# A nanobody against cytochrome c, edit by edit

The starting design is a nanobody that lies across a largely helical face of a gammaproteobacterial cytochrome c.

Target sequence: MKRQTALSCAAVLFAVTAVAHGAGEPTPAERAVGYRQSVFHVIAGNFGPMAGMVKGEIPFDAKAFALRAERVAFLSTLPLEGFIPDSRVGKTDAKQEIWDNMDDFKAKMESFQTEAGKLAEAAKTASAIDALKPQFGKVGQACKDCHDKYKED

Starting nanobody: QVQLVESGGGSVQAGGSLRLSCAASGVTKSLFDRGWFRQAPGKQREFVAAIFDFVGFPYYADSVKGRFTITRDNAKNTMYLQMDSLKPEDTAVYYCNASRFGPDGGIENYWGQGTQVTVSS

Predicted structure:
Amino acid sequence: MKRQTALSCAAVLFAVTAVAHGAGEPTPAERAVGYRQSVFHVIAGNFGPMAGMVKGEIPFDAKAFALRAERVAFLSTLPLEGFIPDSRVGKTDAKQEIWDNMDDFKAKMESFQTEAGKLAEAAKTASAIDALKPQFGKVGQACKDCHDKYKED
Amino acid sequence: QVQLVESGGGSVQAGGSLRLSCAASGVTKSLFDRGWFRQAPGKQREFVAAIFDFVGFPYYADSVKGRFTITRDNAKNTMYLQMDSLKPEDTAVYYCNASRFGPDGGIENYWGQGTQVTVSS
Repeated sequence: MKRQTALSCAAVLFAVTAVAHGAGEPTPAERAVGYRQSVFHVIAGNFGPMAGMVKGEIPFDAKAFALRAERVAFLSTLPLEGFIPDSRVGKTDAKQEIWDNMDDFKAKMESFQTEAGKLAEAAKTASAIDALKPQFGKVGQACKDCHDKYKED
Repeated sequence: QVQLVESGGGSVQAGGSLRLSCAASGVTKSLFDRGWFRQAPGKQREFVAAIFDFVGFPYYADSVKGRFTITRDNAKNTMYLQMDSLKPEDTAVYYCNASRFGPDGGIENYWGQGTQVTVSS
């Protein structure tokens, strides 16, 4: 943390100071938390509408589903790099067990990546939602398996 | 194993507002989606709004966009539907819904008992 140039004003008023906000630059650990949370938010922003199509809540759009599945598959490769040592800091739902069991956590992330890749591949040629439901369910199960063990309520 | 209890239904004049609540209990940790459906007399049940539980991402049926807002309070395990600018065609029984992935990747749905919303002209 954190700041800035004082301004002098010849008139009766100074531009204050201080960035009155006292927050400094994020630490590497804080930056890693922000990075992985941002990636998970974008994953969820794509996966949610796909879940809506699978549930029949919104109309199936084969092109939109395929695009989102491809985004999820790519984005799934990114969160691991945000789990650097000692990065359970600030506001995070990540459990300490991630760093205590990193090999298992990596295996679960790899399972998610694998199933997301299979879904993206299936979505390239699917014309109906029923063809995608089984593989979508496997992706959902991979999400659940990791969250059950490694995510705070 | 998941119980959903709606509240907040009632009668209101057209143009008015109501807020529905849905309290969840039981094994709720792995719910991925919660939402609202409605059923008018003699009609098929229809989707209203839902929130993707992992990050709180909301989505809406076209007929309610801009008038209804879905939110959640994770600390209270409660979801809300704020209904503004109500119209007579919003009259229905409103059902809370929640979903989880089952062991085989199928979707398990849970339903509340329903709460009546009546909008008079």

Residues are numbered sequentially along each chain, not by an antibody scheme. Every structure and outcome here comes from computational prediction, with nothing measured at the bench.

The binder's CDR2 residues F52, V55 and F57 cover the target helix from H41 to G48, while F101 in CDR3 rests against the target's F47, F136, G137 and G140. The target's K55 forms a salt bridge with binder D33 and hydrogen bonds with binder N97 and S99. Each round edits the incumbent, the best design so far, and is judged against it.

## Round 1: A50G/F57Y/Y59V

With A50G/F57Y/Y59V in CDR2, the design underperforms in silico. Previously A50 grazed the target's E57, Y59 hydrogen-bonded to it, and F57 lay against target G45. The variant cannot be placed reliably, so its contacts are unknown. Valine cannot make tyrosine's hydrogen bond, but any of these edits could be responsible.

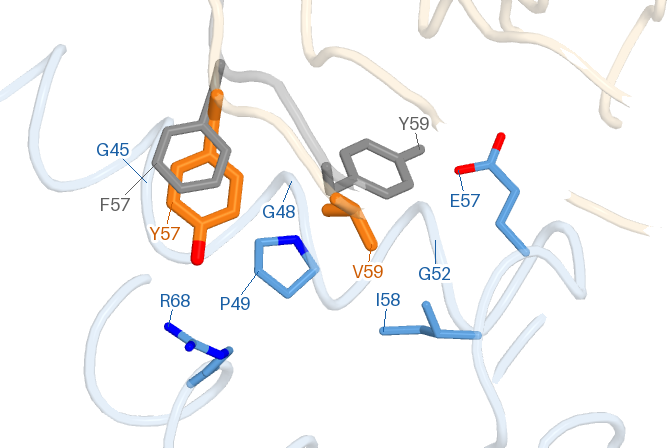
Y59V and F57Y near target G45, G48, P49 and E57, with old side chains gray, new ones orange and target residues blue. Only one of the repeated predictions is pictured each time, with dashes for its possible hydrogen bonds; some don't hold up in repeat predictions, and the text doesn't count them.

## Round 2: R100T

R100T, in CDR3, comes out ahead in the prediction. The arginine had no stable partner, whereas threonine brushes the target's K144, and binder S30 gains a hydrogen bond to target D148. Removing a long, positive side chain near a lysine plausibly eases repulsion. This variant becomes the incumbent.

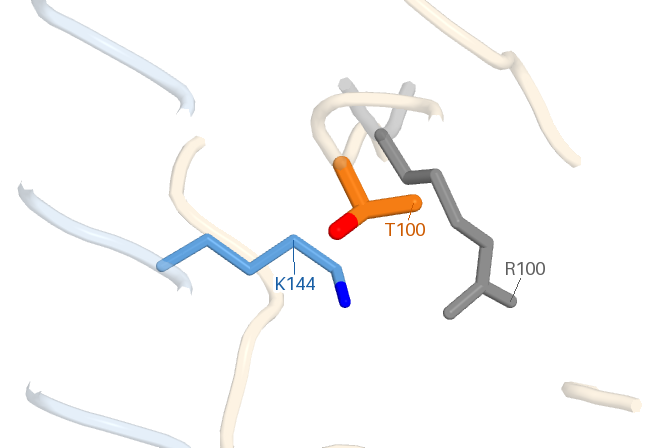
R100T beside target K144.

## Round 3: D53E

The CDR2 edit D53E gives a poorer predicted binder. Neither acid keeps a lasting contact with the target, and although binder I107 now meets target V54, the contacts do not explain the decline. D53 stays.

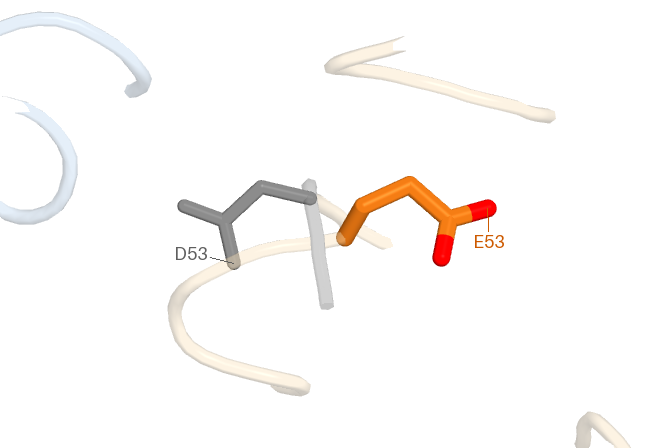
D53E, with the old binder laid onto the new pose and no target residue close enough to draw.

## Round 4: S30P/D33Q

Computed binding goes down sharply with S30P/D33Q in CDR1, and no trustworthy pose emerges. S30 had touched the target's K144 and hydrogen-bonded to D148; D33 had paired with target K55, though close to the like-charged E57. Proline lacks serine's hydroxyl and glutamine lacks aspartate's charge, but this round cannot separate their effects. Both are discarded.

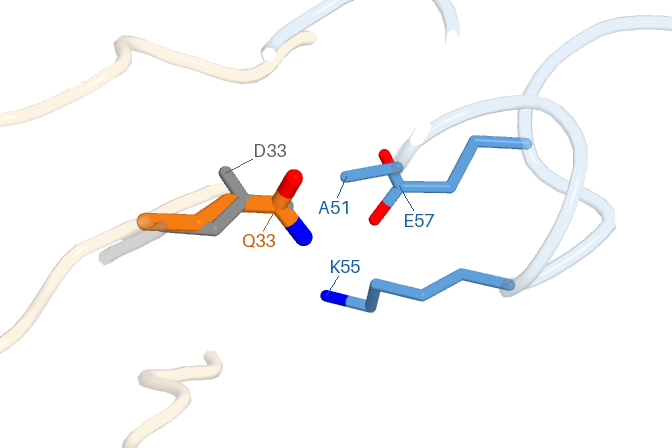
D33Q, laid onto the earlier design's pose, near target A51, K55 and E57.

## Round 5: G102R

G102R, in CDR3, ranks lower. Arginine only skims the target's Q141, as glycine did. Elsewhere, binder K29 loses its contacts with target D148 and D153, while the binder gains a backbone hydrogen bond from S30 to D148 and contact between F32 and target F47. These mixed changes offer no clear cause, and the incumbent stands.

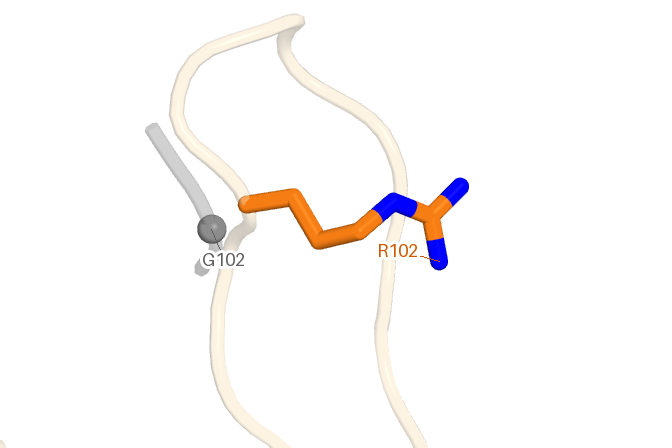
G102R, with no target residue close enough to draw.

## Round 6: F52R/F54W/G102R

Combining F52R and F54W in CDR2 with G102R yields a better predicted binder. F52 lay against the target's A44, F47 and G48. R52 still rests on G48, but also hydrogen-bonds to its backbone and forms a salt bridge with target E57. F54 had no regular partner, whereas the larger W54 reaches target C143, K144 and H147, and makes a backbone hydrogen bond to K151.

R102 still only skims target Q141. Since G102R alone ranked lower, the gain probably comes from CDR2, though it cannot be divided between arginine's polar bonds and tryptophan's broad ring. All three edits carry forward.

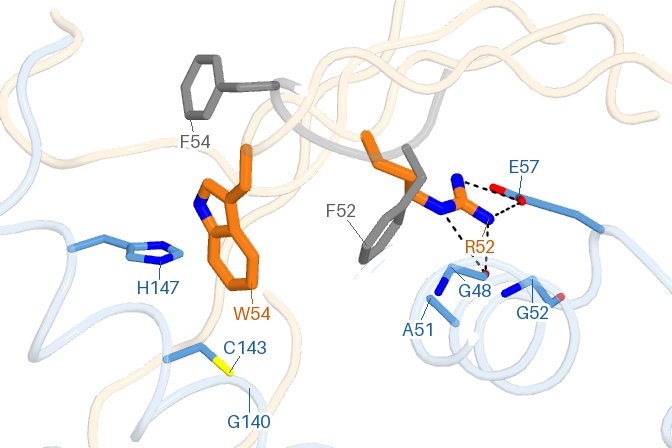
F54W and F52R among target G48, E57, C143 and H147.

## Round 7: D33Q

Taken alone, D33Q in CDR1 ranks far lower. Aspartate had formed the salt bridge with target K55, and with glutamine the model finds no convincing placement. Either the lost charge or the longer side chain could be the problem. The incumbent is kept.

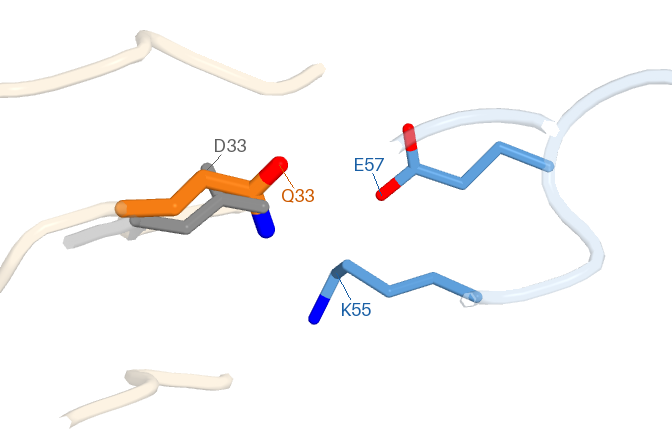
D33Q, laid onto the earlier design's pose, near target K55 and E57.

## Round 8: S30P

The single CDR1 edit S30P underperforms badly in silico and leaves the pose uncertain. Serine had hydrogen-bonded to target D148, including through the backbone. Proline has neither a hydroxyl nor an amide hydrogen, and it restricts the loop's shape, any of which may matter here. S30 remains.

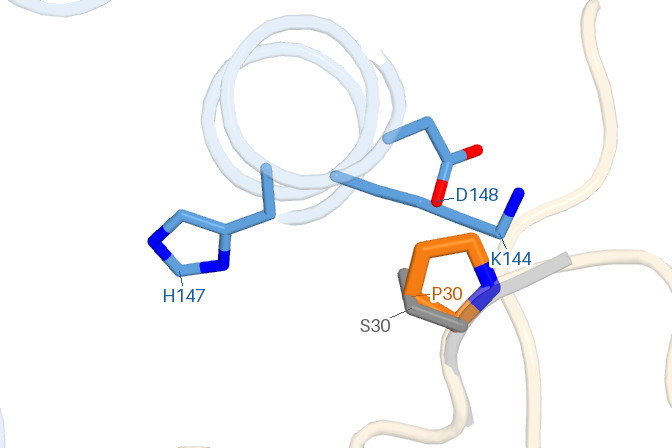
S30P, laid onto the earlier design's pose, near target K144, H147 and D148.

## Round 9: D33S/D104G

Computed binding goes up with D33S in CDR1 and D104G in CDR3. S33 gives up the salt bridge and only lightly touches target K55 and E57, while binder N97 and N109 gain hydrogen bonds to K55. G104 grazes target K138, where aspartate had no consistent contact. Binder S30 loses its side-chain bond to target D148.

Serine may relieve repulsion from E57, but neither edit is tested alone. The salt bridge is evidently dispensable here, which suggests that glutamine's trouble involves its size. This pair joins the incumbent.

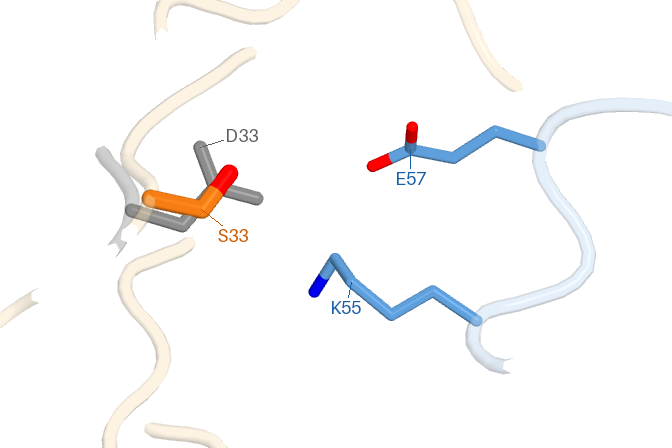
D33S beside target K55 and E57.

## Round 10: S33Q/V55G

S33Q in CDR1 with V55G in CDR2 comes out far behind in the prediction. Q33 hydrogen-bonds to target E57, which serine only brushed, but the pose shifts and binder R52 loses its salt bridge to that residue. G55 scarcely reaches target A44, whereas valine covered both H41 and A44. The new bond seems not to repay these losses, and neither edit is kept.

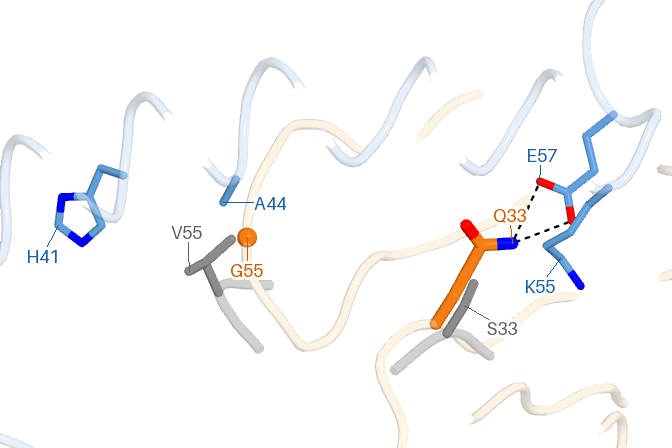
S33Q and V55G with target H41, A44, K55 and E57.

## Round 11: R52I/R102H

R52I in CDR2 plus R102H in CDR3 makes a much poorer predicted binder. Isoleucine still touches target G48 but can neither hydrogen-bond to its backbone nor pair with E57. Binder Y59 also comes away from target G48 and P49. Histidine skims target Q141 just as arginine did, so position 52 is the likelier cause, though it is not isolated. Both arginines stay.

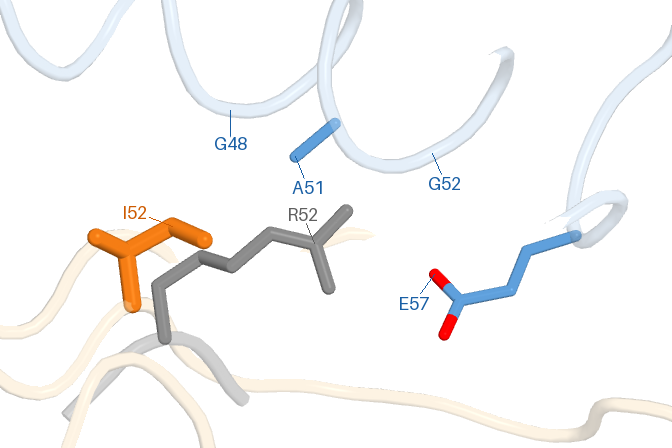
R52I near target G48, A51, G52 and E57.

## Round 12: P103K

With P103K in CDR3, computed binding is about unchanged. Lysine, like proline, makes only glancing contact with target Q141, suggesting a peripheral position. Binder F32, S33 and S99 settle against target K55, while F32 leaves target A51 and binder V55 leaves target H41. The incumbent holds.

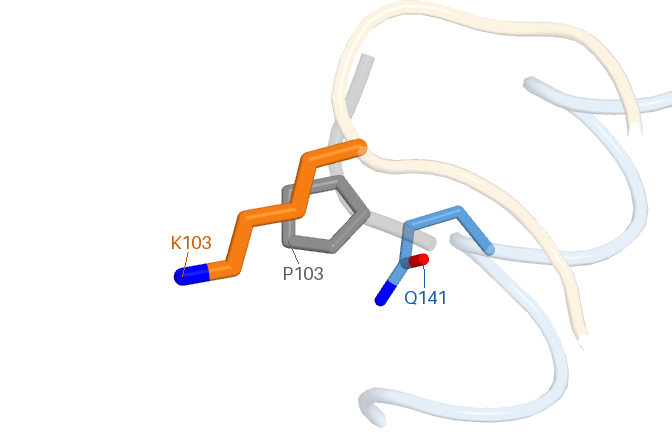
P103K beside target Q141.

## Round 13: K29S/S30P/V55G

K29S/S30P in CDR1, together with V55G in CDR2, ranks lower. Position 29 trades a salt bridge with target D153 for a hydrogen bond to K144. Serine 30 had rested on that lysine, but proline only grazes it, along with D148 and D153. G55 again loses valine's cover of target H41 and A44, and binder F57 leaves target A44 and G45.

The decline is milder than with S30P alone, so proline's cost may depend on its surroundings. No single edit can be blamed, and none is retained.

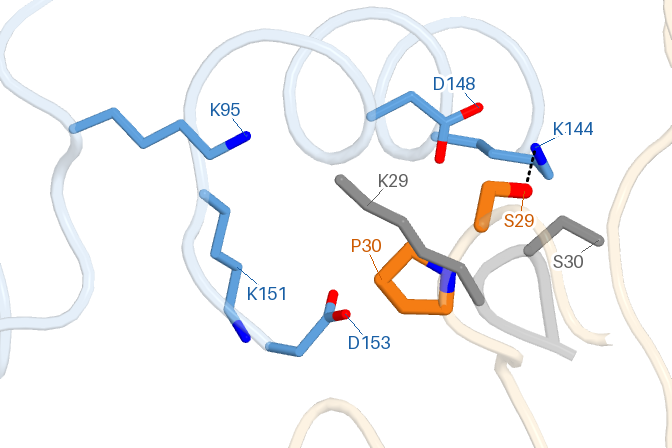
K29S and S30P near target K144, D148 and D153.

## Round 14: S33Q/P103K

S33Q in CDR1 paired with P103K in CDR3 sends computed binding far down. Serine sat lightly against target K55 and E57, and proline against Q141, but the variant has no dependable pose. Because P103K alone made little difference, glutamine is the main suspect. The incumbent is unchanged.

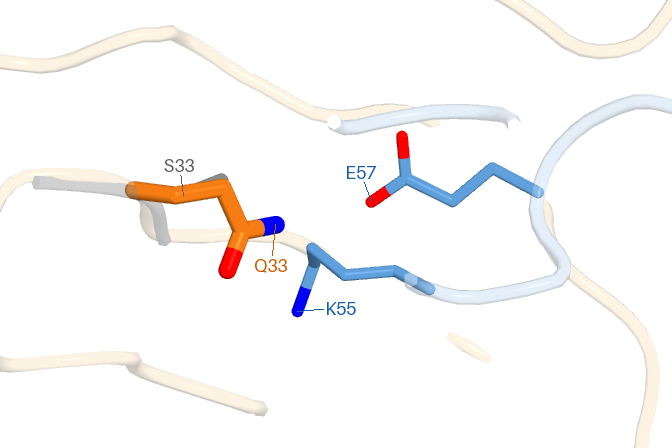
S33Q, laid onto the earlier design's pose, near target K55 and E57.

## Round 15: S33Q

By itself, S33Q in CDR1 comes out far behind in the prediction, again without a credible pose. Serine is also uncharged, so lost charge cannot explain this. More likely, glutamine is too long for the space beside target K55 and E57, where both aspartate and serine fit. S33 stays.

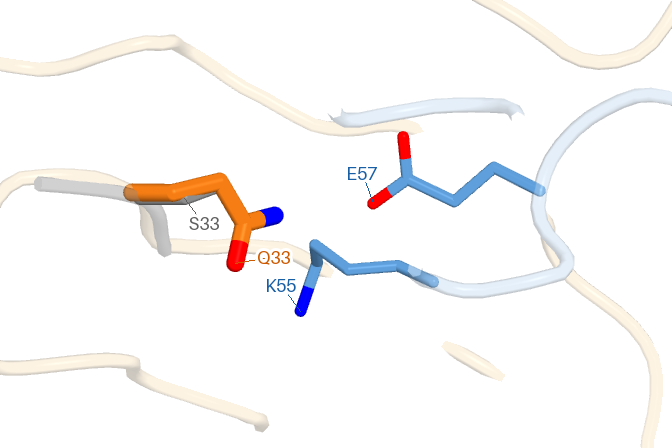
S33Q, laid onto the earlier design's pose, beside target K55 and E57.

## The final design

The best design is the incumbent from round 9, carrying D33S/F52R/F54W/R100T/G102R/D104G. It ranks far higher than the start, and its interface is predicted with confidence.

Final nanobody: QVQLVESGGGSVQAGGSLRLSCAASGVTKSLFSRGWFRQAPGKQREFVAAIRDWVGFPYYADSVKGRFTITRDNAKNTMYLQMDSLKPEDTAVYYCNASTFRPGGGIENYWGQGTQVTVSS

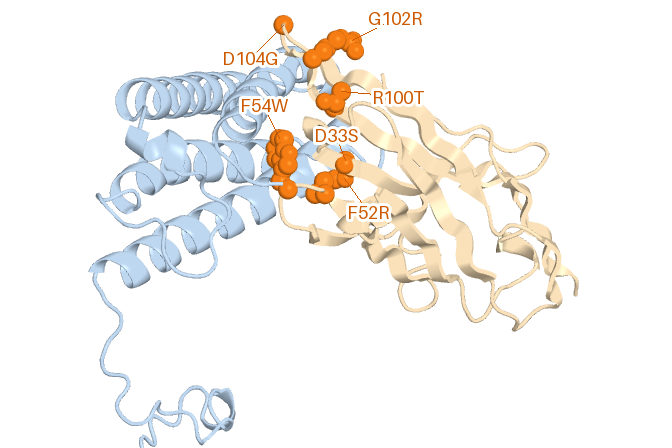
The whole final complex, with the target pale blue, the binder pale orange and side chains that differ from the start as orange spheres.

## What this target wants

The predictions favor nonpolar and aromatic cover for the target's helices. Binder V55, F57 and Y59 lie along the stretch from H41 to P49, W54 covers C143, K144 and H147, and F101 meets F47, F136, G137 and G140. Glycine-rich helix faces leave room for such rings, although these contributions are not individually tested.

Around that core, the favored design matches the target's polar groups. Binder R52 reaches target E57 and the G48 backbone, binder K29 pairs with target D153, and the neutral N97, S99 and N109 hydrogen-bond to target K55. The predictions also prefer a short side chain at binder position 33, serine at 30, aspartate over glutamate at 53, and threonine over arginine at 100.

The clearest things to avoid are glutamine at 33 and proline at 30. Variants that shrink V55 or Y59, or replace R52 with isoleucine, also fare worse in the prediction, though always alongside other edits.